The target is the peptidyl-lysine N-acetyltransferase YiaC from Methanimicrococcus.

Target sequence: MRNILPIMIEKANPDEMNEIAELWLKTNLTGQIFIPETYWKNRLKDVKKMLPDSDIYVFKENSKIYGFIGIVENRYVAGLFTDQKSQGKGIGKQLVEFCQKKYDYLELDVYVKNTRAVNFYLKNGFVVDSEKTDDETGEPEYRMRWKK

Starting minibinder sequence: MMTVDELLDELRRLFAEEAFDELFAFIDRVFDDYEDEDFRRFLRAVFRLVLAALDRYGRSEDDAERARQYRRLARRVGLAAFSPGGGGAAAAN

A model of the two together, with the target as the first chain:
């Protein structure tokens, strides 16, 4: 019998996609302030359209989603987001470790100015592979990778 | 309205030609006009083609402009679908 106390990582249900999209928007608006808010808001429609096609794993407590990780094509971390009020509880680390057990190789892009995210991935075994500028935002990004 | 198989054929043609302006316009139309399974099949095909191109060209200085265009495509189709820069708020943990 499964322990139903509060912490569980599982694949997202289709009826959770709106909650996930709202968390995506909220965390980018607060966590990537060097990017204009209109950038994130203008992409919400497309993100909602893309979510059902991804391997999305959610961290839930008491039926509420506090974080999620999205994997595309079994190799690309399309996003890793944790609720700001729940930060410091290791949610991001648990989500990344869950995926590191399932996949043999992971890669991602992360803005250079998001130093907390860069340091998080370095601490979780990712290495910087290259640096390029994101043409849409004008911001430099690291390509980071992890291999089992 | 094109079937998904016709969309995939057109995608492959435009990709092979490296007709980037036409590719962006085509992808924009598919985002506007298609839903559900047809959209998802198209999107997966774009992901696969772009990832292969980035594997091949993404580190080469000789292919810098080509790599730039494939990175633009990756961004457009949401290879970082949930966030450009992928890392989001992860660092808060």
């Amino acid at each position: 019998m499964r322990n139903i106390l509060p912490i569980m990582i599982e694949k997202a249900n289709p009826d959770e996609m709106n909650e996930i999209a709202e968390l995506w928007l909220k965390t980018n608006l607060t966590g990537q302030i060097f990017i204009p808010e209109t950038y994130w808001k203008n992409r919400l429609k497309d993100v909602k359209k893309m979510l059902p096609d991804s391997d999305i794993y959610v961290f839930k407590e008491n039926s509420k989603i506090y974080g999620f990780i999205g994997i595309v094509e079994n190799r690309y971390v399309a996003g890793l987001f944790t609720d700001q009020k729940s930060q410091g509880k290791g949610i991001g680390k648990q989500l990344v470790e869950f995926c590191q057990k399932k996949y043999d190789y992971l890669e991602l892009d992360v803005y250079v100015k998001n130093t907390r995210a860069v340091n998080f991935y370095l601490k979780n075994g990712f290495v910087v592979d290259s640096e390029k500028t994101d043409d849409e935002t004008g911001e430099p990004e690291y390509r980071m990778r992890w291999k089992k | 309205m094109m079937t998904v198989d016709e969309l995939l054929d057109e995608l492959r043609r435009l990709f092979a030609e490296e007709a980037f302006d036409e590719l962006f316009a085509f992808i924009d139309r598919v985002f506007d006009d298609y839903e559900d399974e047809d959209f998802r099949r198209f999107l997966r095909a774009v992901f696969r083609l772009v990832l292969a191109a980035l594997d091949r060209y993404g580190r080469s200085e000789d292919d810098a402009e080509r790599a730039r265009q494939y990175r633009r495509l990756a961004r457009r189709v949401g290879l970082a679908a949930f966030s450009p820069g992928g890392g989001g708020a992860a660092a808060a943990n």

All structures here are computed, so every effect on binding is a prediction, not a measurement.

The first variant carries L79F, in a binder loop where the leucine rests against the target's V72 and Y76. With this replacement, the binder's predicted hold on the target is essentially unchanged. The binder settles differently, and F79 lies against target L51, S54, G70 and A78. The larger ring seems to trade one set of contacts for another. The starting design remains the reference, the best design so far.

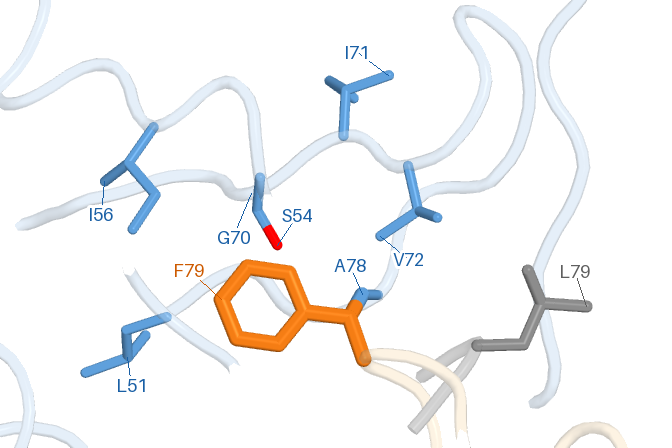
L79F near target L51, S54, G70 and A78, with the old binder overlaid on the new pose, the old side chain gray, the new one orange and target residues blue. Dashes in these pictures mark polar contacts in a single prediction; some don't hold up in repeat predictions, and the text doesn't count them.

D55G/R75Y/N93K alters three binder sites. D55, in helix 3, forms a salt bridge with the target's R75; the binder's own R75, in helix 4, pairs with target D134 and E141; and N93 grazes target Q87 and G88. With these replacements in place, the target is predicted to be engaged far worse than by the reference, which stays. No reliable binding arrangement emerges. Lost salt bridges are a plausible cause, and glycine may also weaken the helix, but the effects cannot be separated.

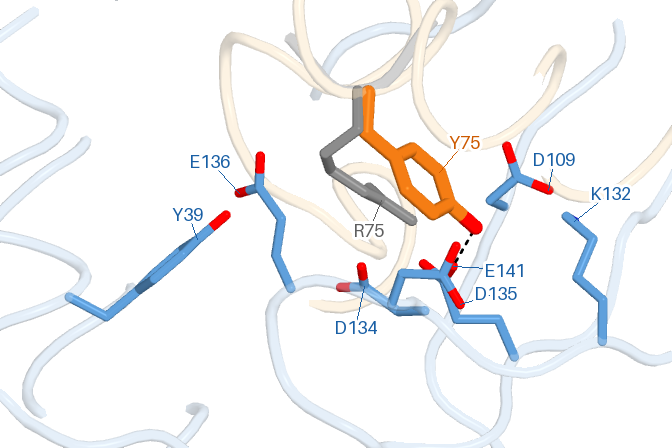
The site of R75Y, with target D134, D135, E136 and E141.

F31Y adds a hydroxyl to a helix 2 ring that touches target D46 and M50. There is reason to expect that binding becomes neither stronger nor weaker, and the replacement is not kept. Y31 retains D46 and a backbone hydrogen bond to target K49. It leaves M50, but as the binder shifts, its F47 and F82 reach that methionine, perhaps compensating.

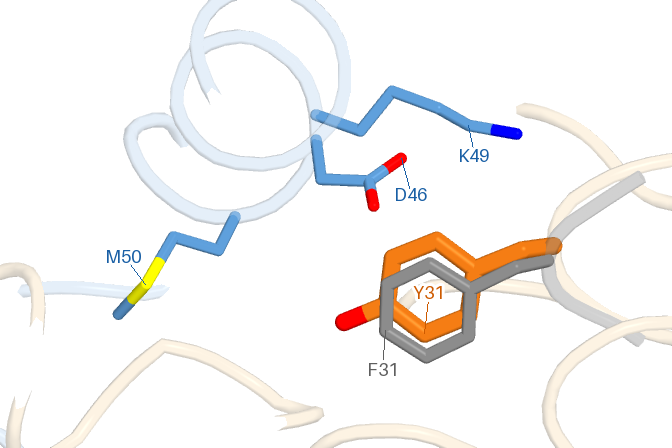
F31Y beside target D46, K49 and M50.

In R48K/G58Q/F82L, the binder's original R48 pairs with target E73, G58 skims target K132, and the loop residue F82 nestles among target L51, S54, G70, A78, G79 and F81. The predicted verdict is no gain and no loss, so the reference stands. In an altered pose, K48 touches E73 without the salt bridge, Q58 makes a backbone hydrogen bond to K132, and L82 meets target W24, V47 and A78. Gains and losses may cancel.

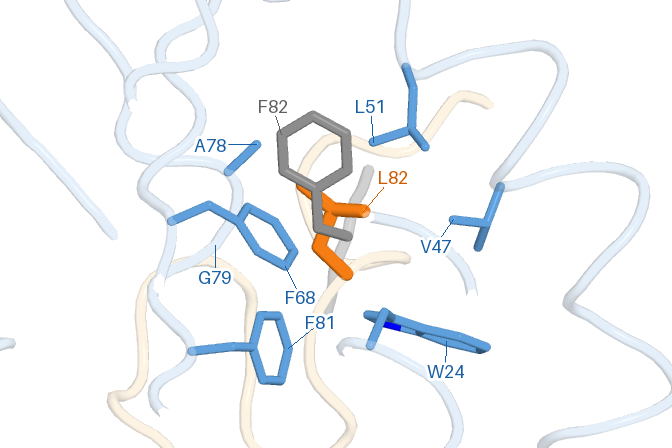
F82L among target W24, V47, L51 and A78.

A90V enlarges a helix 5 side chain that leans on target F120. The variant's modelled grip is no tighter or looser than before, and it is set aside. Valine reaches target L80 as well, but the extra nonpolar contact apparently adds little.

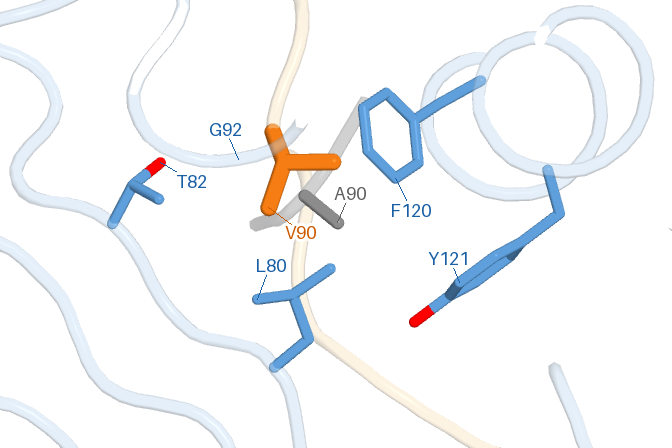
A90V near target L80 and F120.

Next comes F47R/L79F/N93Q. Binder F47, in helix 3, lies against target V72 and E73, L79 against V72 and Y76, and N93 at the fringe of Q87 and G88. With these replacements, the predicted hold tightens greatly, and the variant becomes the reference. R47 keeps the old neighbours while adding a salt bridge to target D53 and a hydrogen bond to its backbone. F79 contacts V72, E73 and Y76, with a backbone hydrogen bond to Y76, and Q93 stays peripheral. Arginine suits a site where nonpolar surface borders acids, since it offers both a hydrocarbon stem and a positive tip. It is a likely contributor, given that L79F alone changed little, but it is never tested separately.

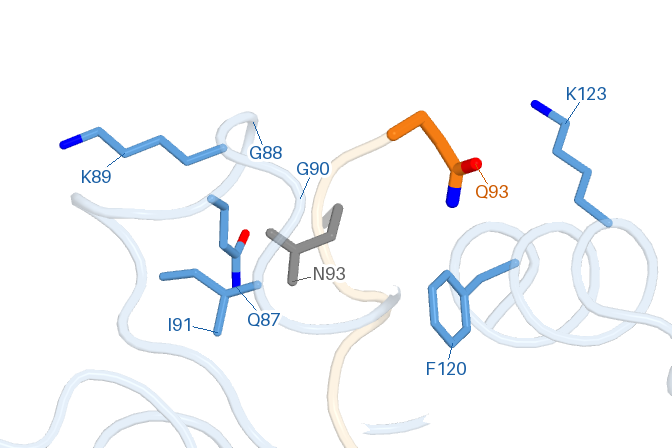
N93Q, with target Q87, G88 and F120.

R59D/F82M/G85M changes three binder loop residues. R59 pairs with target D129; F82 now contacts target V47, L51 and A78, with a backbone hydrogen bond to W24; and G85 brushes the target around D109 and N114. With these in place, the target is predicted to be engaged better than by the reference, and all three are carried forward. The binder repositions, with D59 pairing with target K132, M82 resting on W24, and M85 lightly meeting L80, A117 and Y121. Flexible methionines may suit these hydrophobic surfaces, though the new charge pair could also matter.

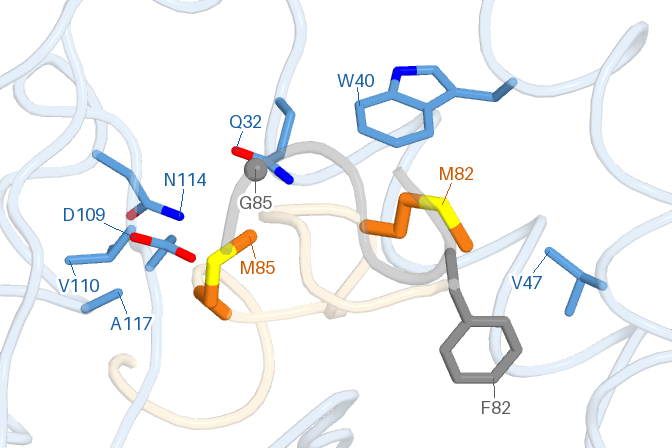
F82M and G85M near target W40, V47, N114 and A117, with the old binder overlaid on the new pose.

R40L replaces a helix 3 arginine that by now only grazes target P52. There is reason to expect stronger binding, and this variant becomes the reference. The pose adjusts and L40 sits against P52. A proline ring offers nonpolar surface and no charge, which probably suits leucine better than arginine.

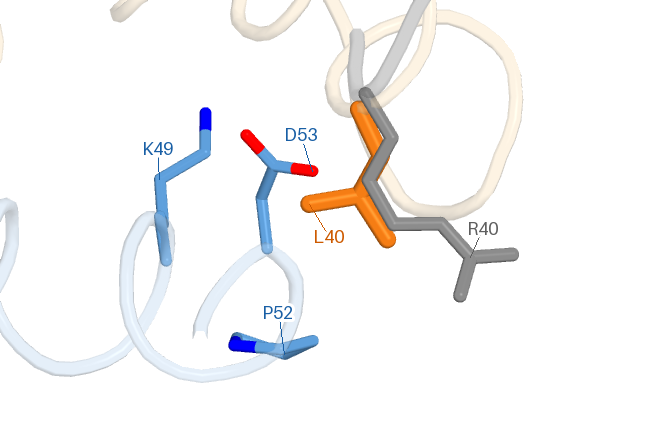
R40L beside target K49, P52 and D53.

In F39Y/D55Y/D59L, the binder's original F39 lies along target K49, D55 pairs with target R75, and D59 is now only loosely near target S130 and K132. The variant is predicted to bind far worse and is dropped. The model cannot place it on the target with confidence. Both variants that remove D55 fare this way, suggesting that its salt bridge matters, although each carries other replacements.

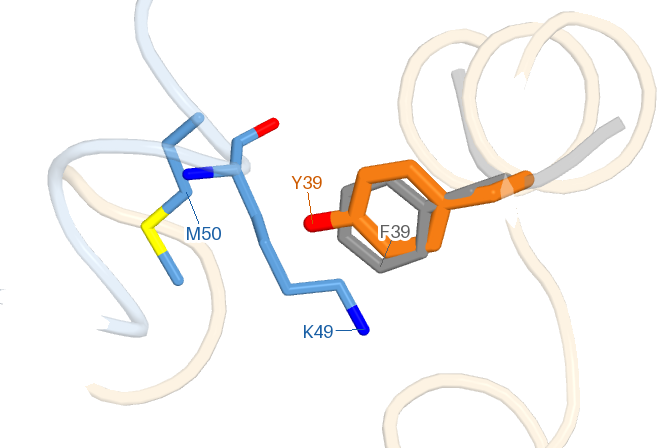
The site of F39Y, with target K49 and M50.

L43M/A81R/A92L replaces binder L43, which rests on target M50 from helix 3, and two alanines that skim target W40 and Q87, respectively. The predicted grip is far looser than before, so the reference is retained. M43 makes only glancing contact, R81 comes close to the target's R43, and L92 remains marginal. Binder M82 also loses target W24. Repulsion between the arginines and poorer hydrophobic packing could both contribute.

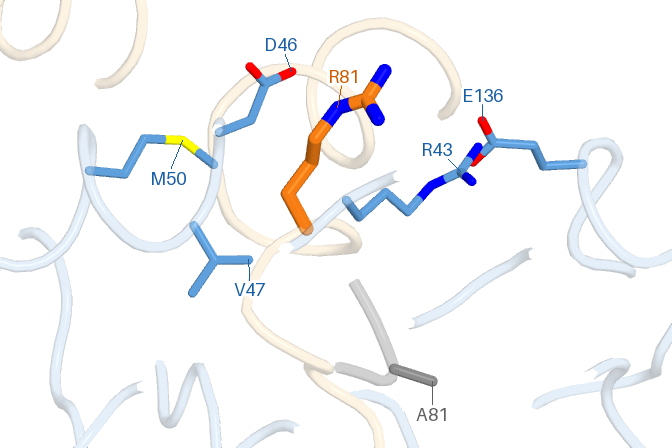
A81R near target R43, D46 and M50, with the old binder overlaid on the new pose.

R76K/M85T/G88L involves binder R76, which pairs with target D46 from helix 4, and G88, which lies just within reach of target T82. It also involves M85, which in the current reference fits against target L80, A117, F120 and Y121 and shares a backbone hydrogen bond with L80. With these replacements, the predicted hold loosens, and none is kept. K76 lacks the salt bridge, T85 makes a backbone hydrogen bond to target N114 instead, and L88 gains little. Threonine is probably too short and polar for methionine's site, but the lost charge pair may share the blame.

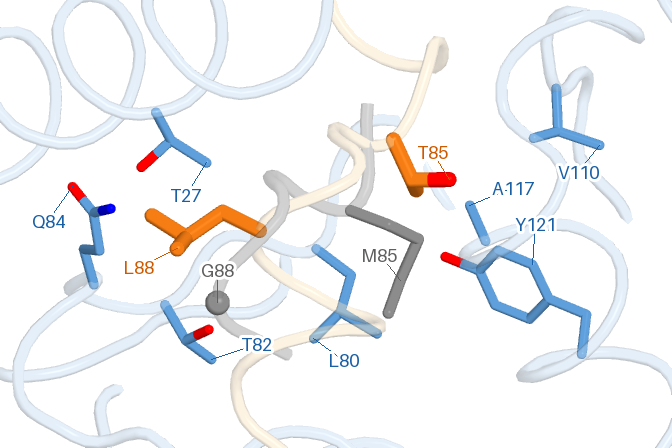
M85T and G88L near target L80, T82, A117 and Y121.

L40R/D59R/M82F restores three starting residues. Binder L40 currently touches target P52, D59 is loosely near K132, and M82 contacts W24 and V47. With the reversions in place, the target is predicted to be engaged worse than by the reference, which stays. R40 only brushes P52 and D53, and R59 finds no stable partner, while F82 contacts W24, V47 and M50. The result agrees with the earlier gain from leucine at position 40 and does not show that phenylalanine at 82 is harmful.

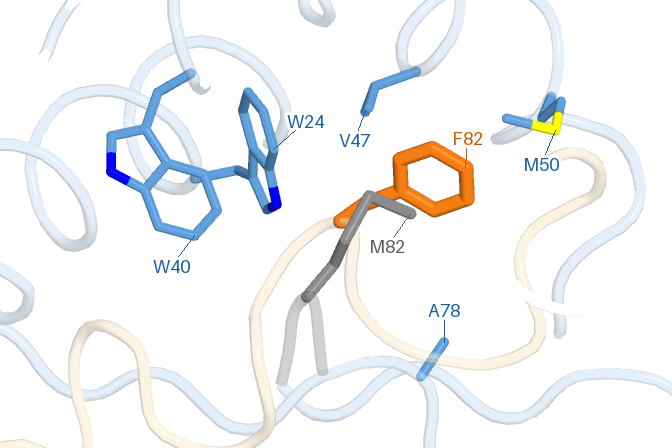
M82F among target W24, V47 and M50.

R75K replaces the binder arginine that now pairs with target D134 and D135. Binding is expected to be neither stronger nor weaker, and arginine is retained. Lysine pairs with D134 and E141 and hydrogen-bonds to target Y111. This acidic cluster seems to accept either positive side chain.

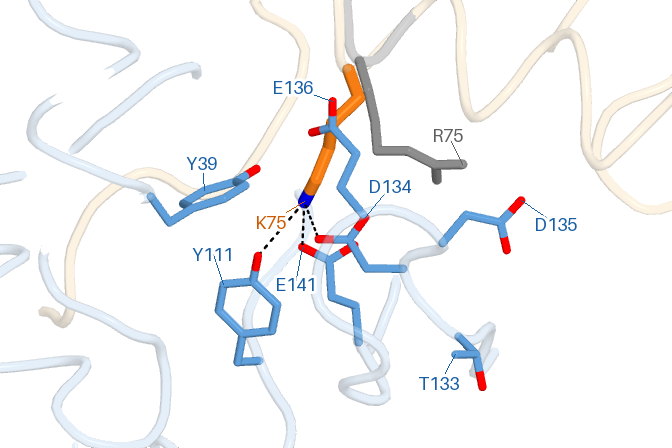
R75K with target Y111, D134, D135 and E141.

In A81F/M85G/G88A, the binder's original A81 and G88 lightly touch target W40 and T82, respectively, while M85 occupies the site by target L80 and Y121. The variant is predicted to bind worse and is discarded. Binder F81 gains target R43, V47 and M50, and A88 reaches F120, but G85 offers only a backbone hydrogen bond to N114. The added contacts apparently fail to make up for the missing methionine.

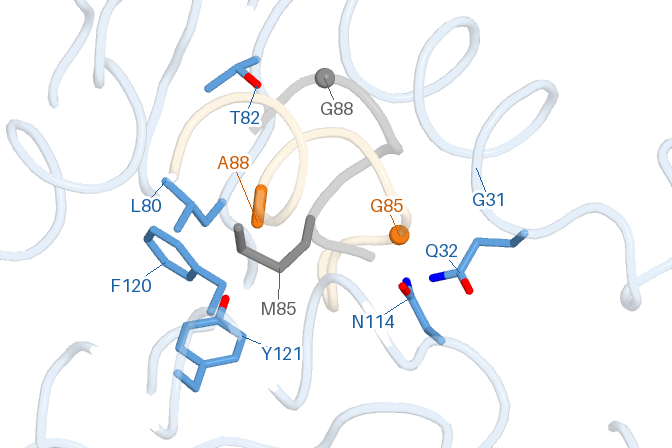
M85G and G88A near target L80, N114, F120 and Y121.

G78F/P84S/M85A changes the same binder loop. G78 skims target M50, Y76 and A78, P84 makes a backbone hydrogen bond to target N114, and M85 fills its hydrophobic site. The modelled grip is looser than before, and the reference stands. In a shifted pose, F78 meets target V72, and S84 hydrogen-bonds to W24 and touches W40 and F81. A85 makes only faint contacts, binder F79 leaves V72 and Y76, and M82 leaves W24. Shortening residue 85 and rearranging the loop may both be costly.

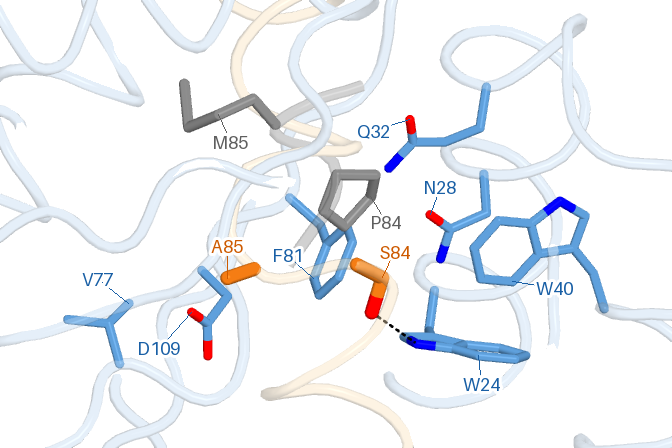
P84S and M85A near target W24, W40, V77 and F81.

The best design overall is the reference established by R40L. It carries R40L/F47R/R59D/L79F/F82M/G85M/N93Q and is predicted to bind far better than the starting design, with a confidently modelled interface.

Final sequence: MMTVDELLDELRRLFAEEAFDELFAFIDRVFDDYEDEDFLRFLRAVRRLVLAALDRYGDSEDDAERARQYRRLARRVGFAAMSPMGGGAAAAQ

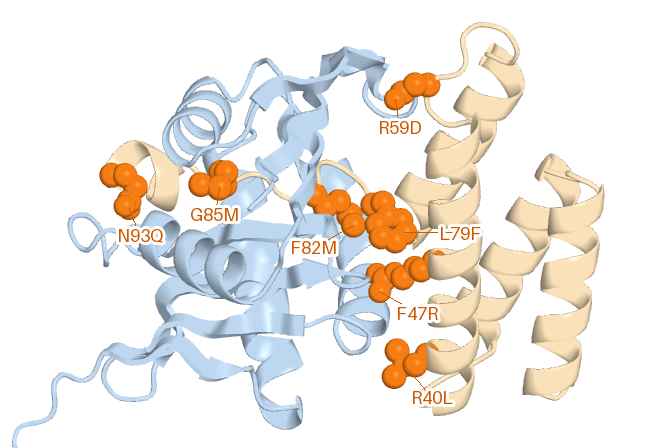
The final complex, with the target pale blue, the binder pale orange and side chains that differ from the start as orange spheres.

The predictions favor a binder that combines hydrophobic packing with well-matched charges. Along helix 3, they favor leucine at binder position 40 against target P52, the one gain traced to a single replacement. The best design also sets F31 and L43 against target M50, and R47 across target V72 and D53. Among the other charges, the predictions support keeping an acid at 55 opposite target R75, arginine at 76 opposite target D46, and arginine or lysine at 75 facing the acids around target D134.

In the loop after helix 4, they favor nonpolar side chains at 79, against target V72 and Y76, and at 82, against W24 and V47. Position 85 appears to need a long hydrophobic side chain such as methionine to reach target L80, A117, F120 and Y121. The changes to avoid are shortening residue 85, removing the acid at 55 and placing a positive charge at 81 near target R43, though each of these cautions is inferred from variants with several replacements.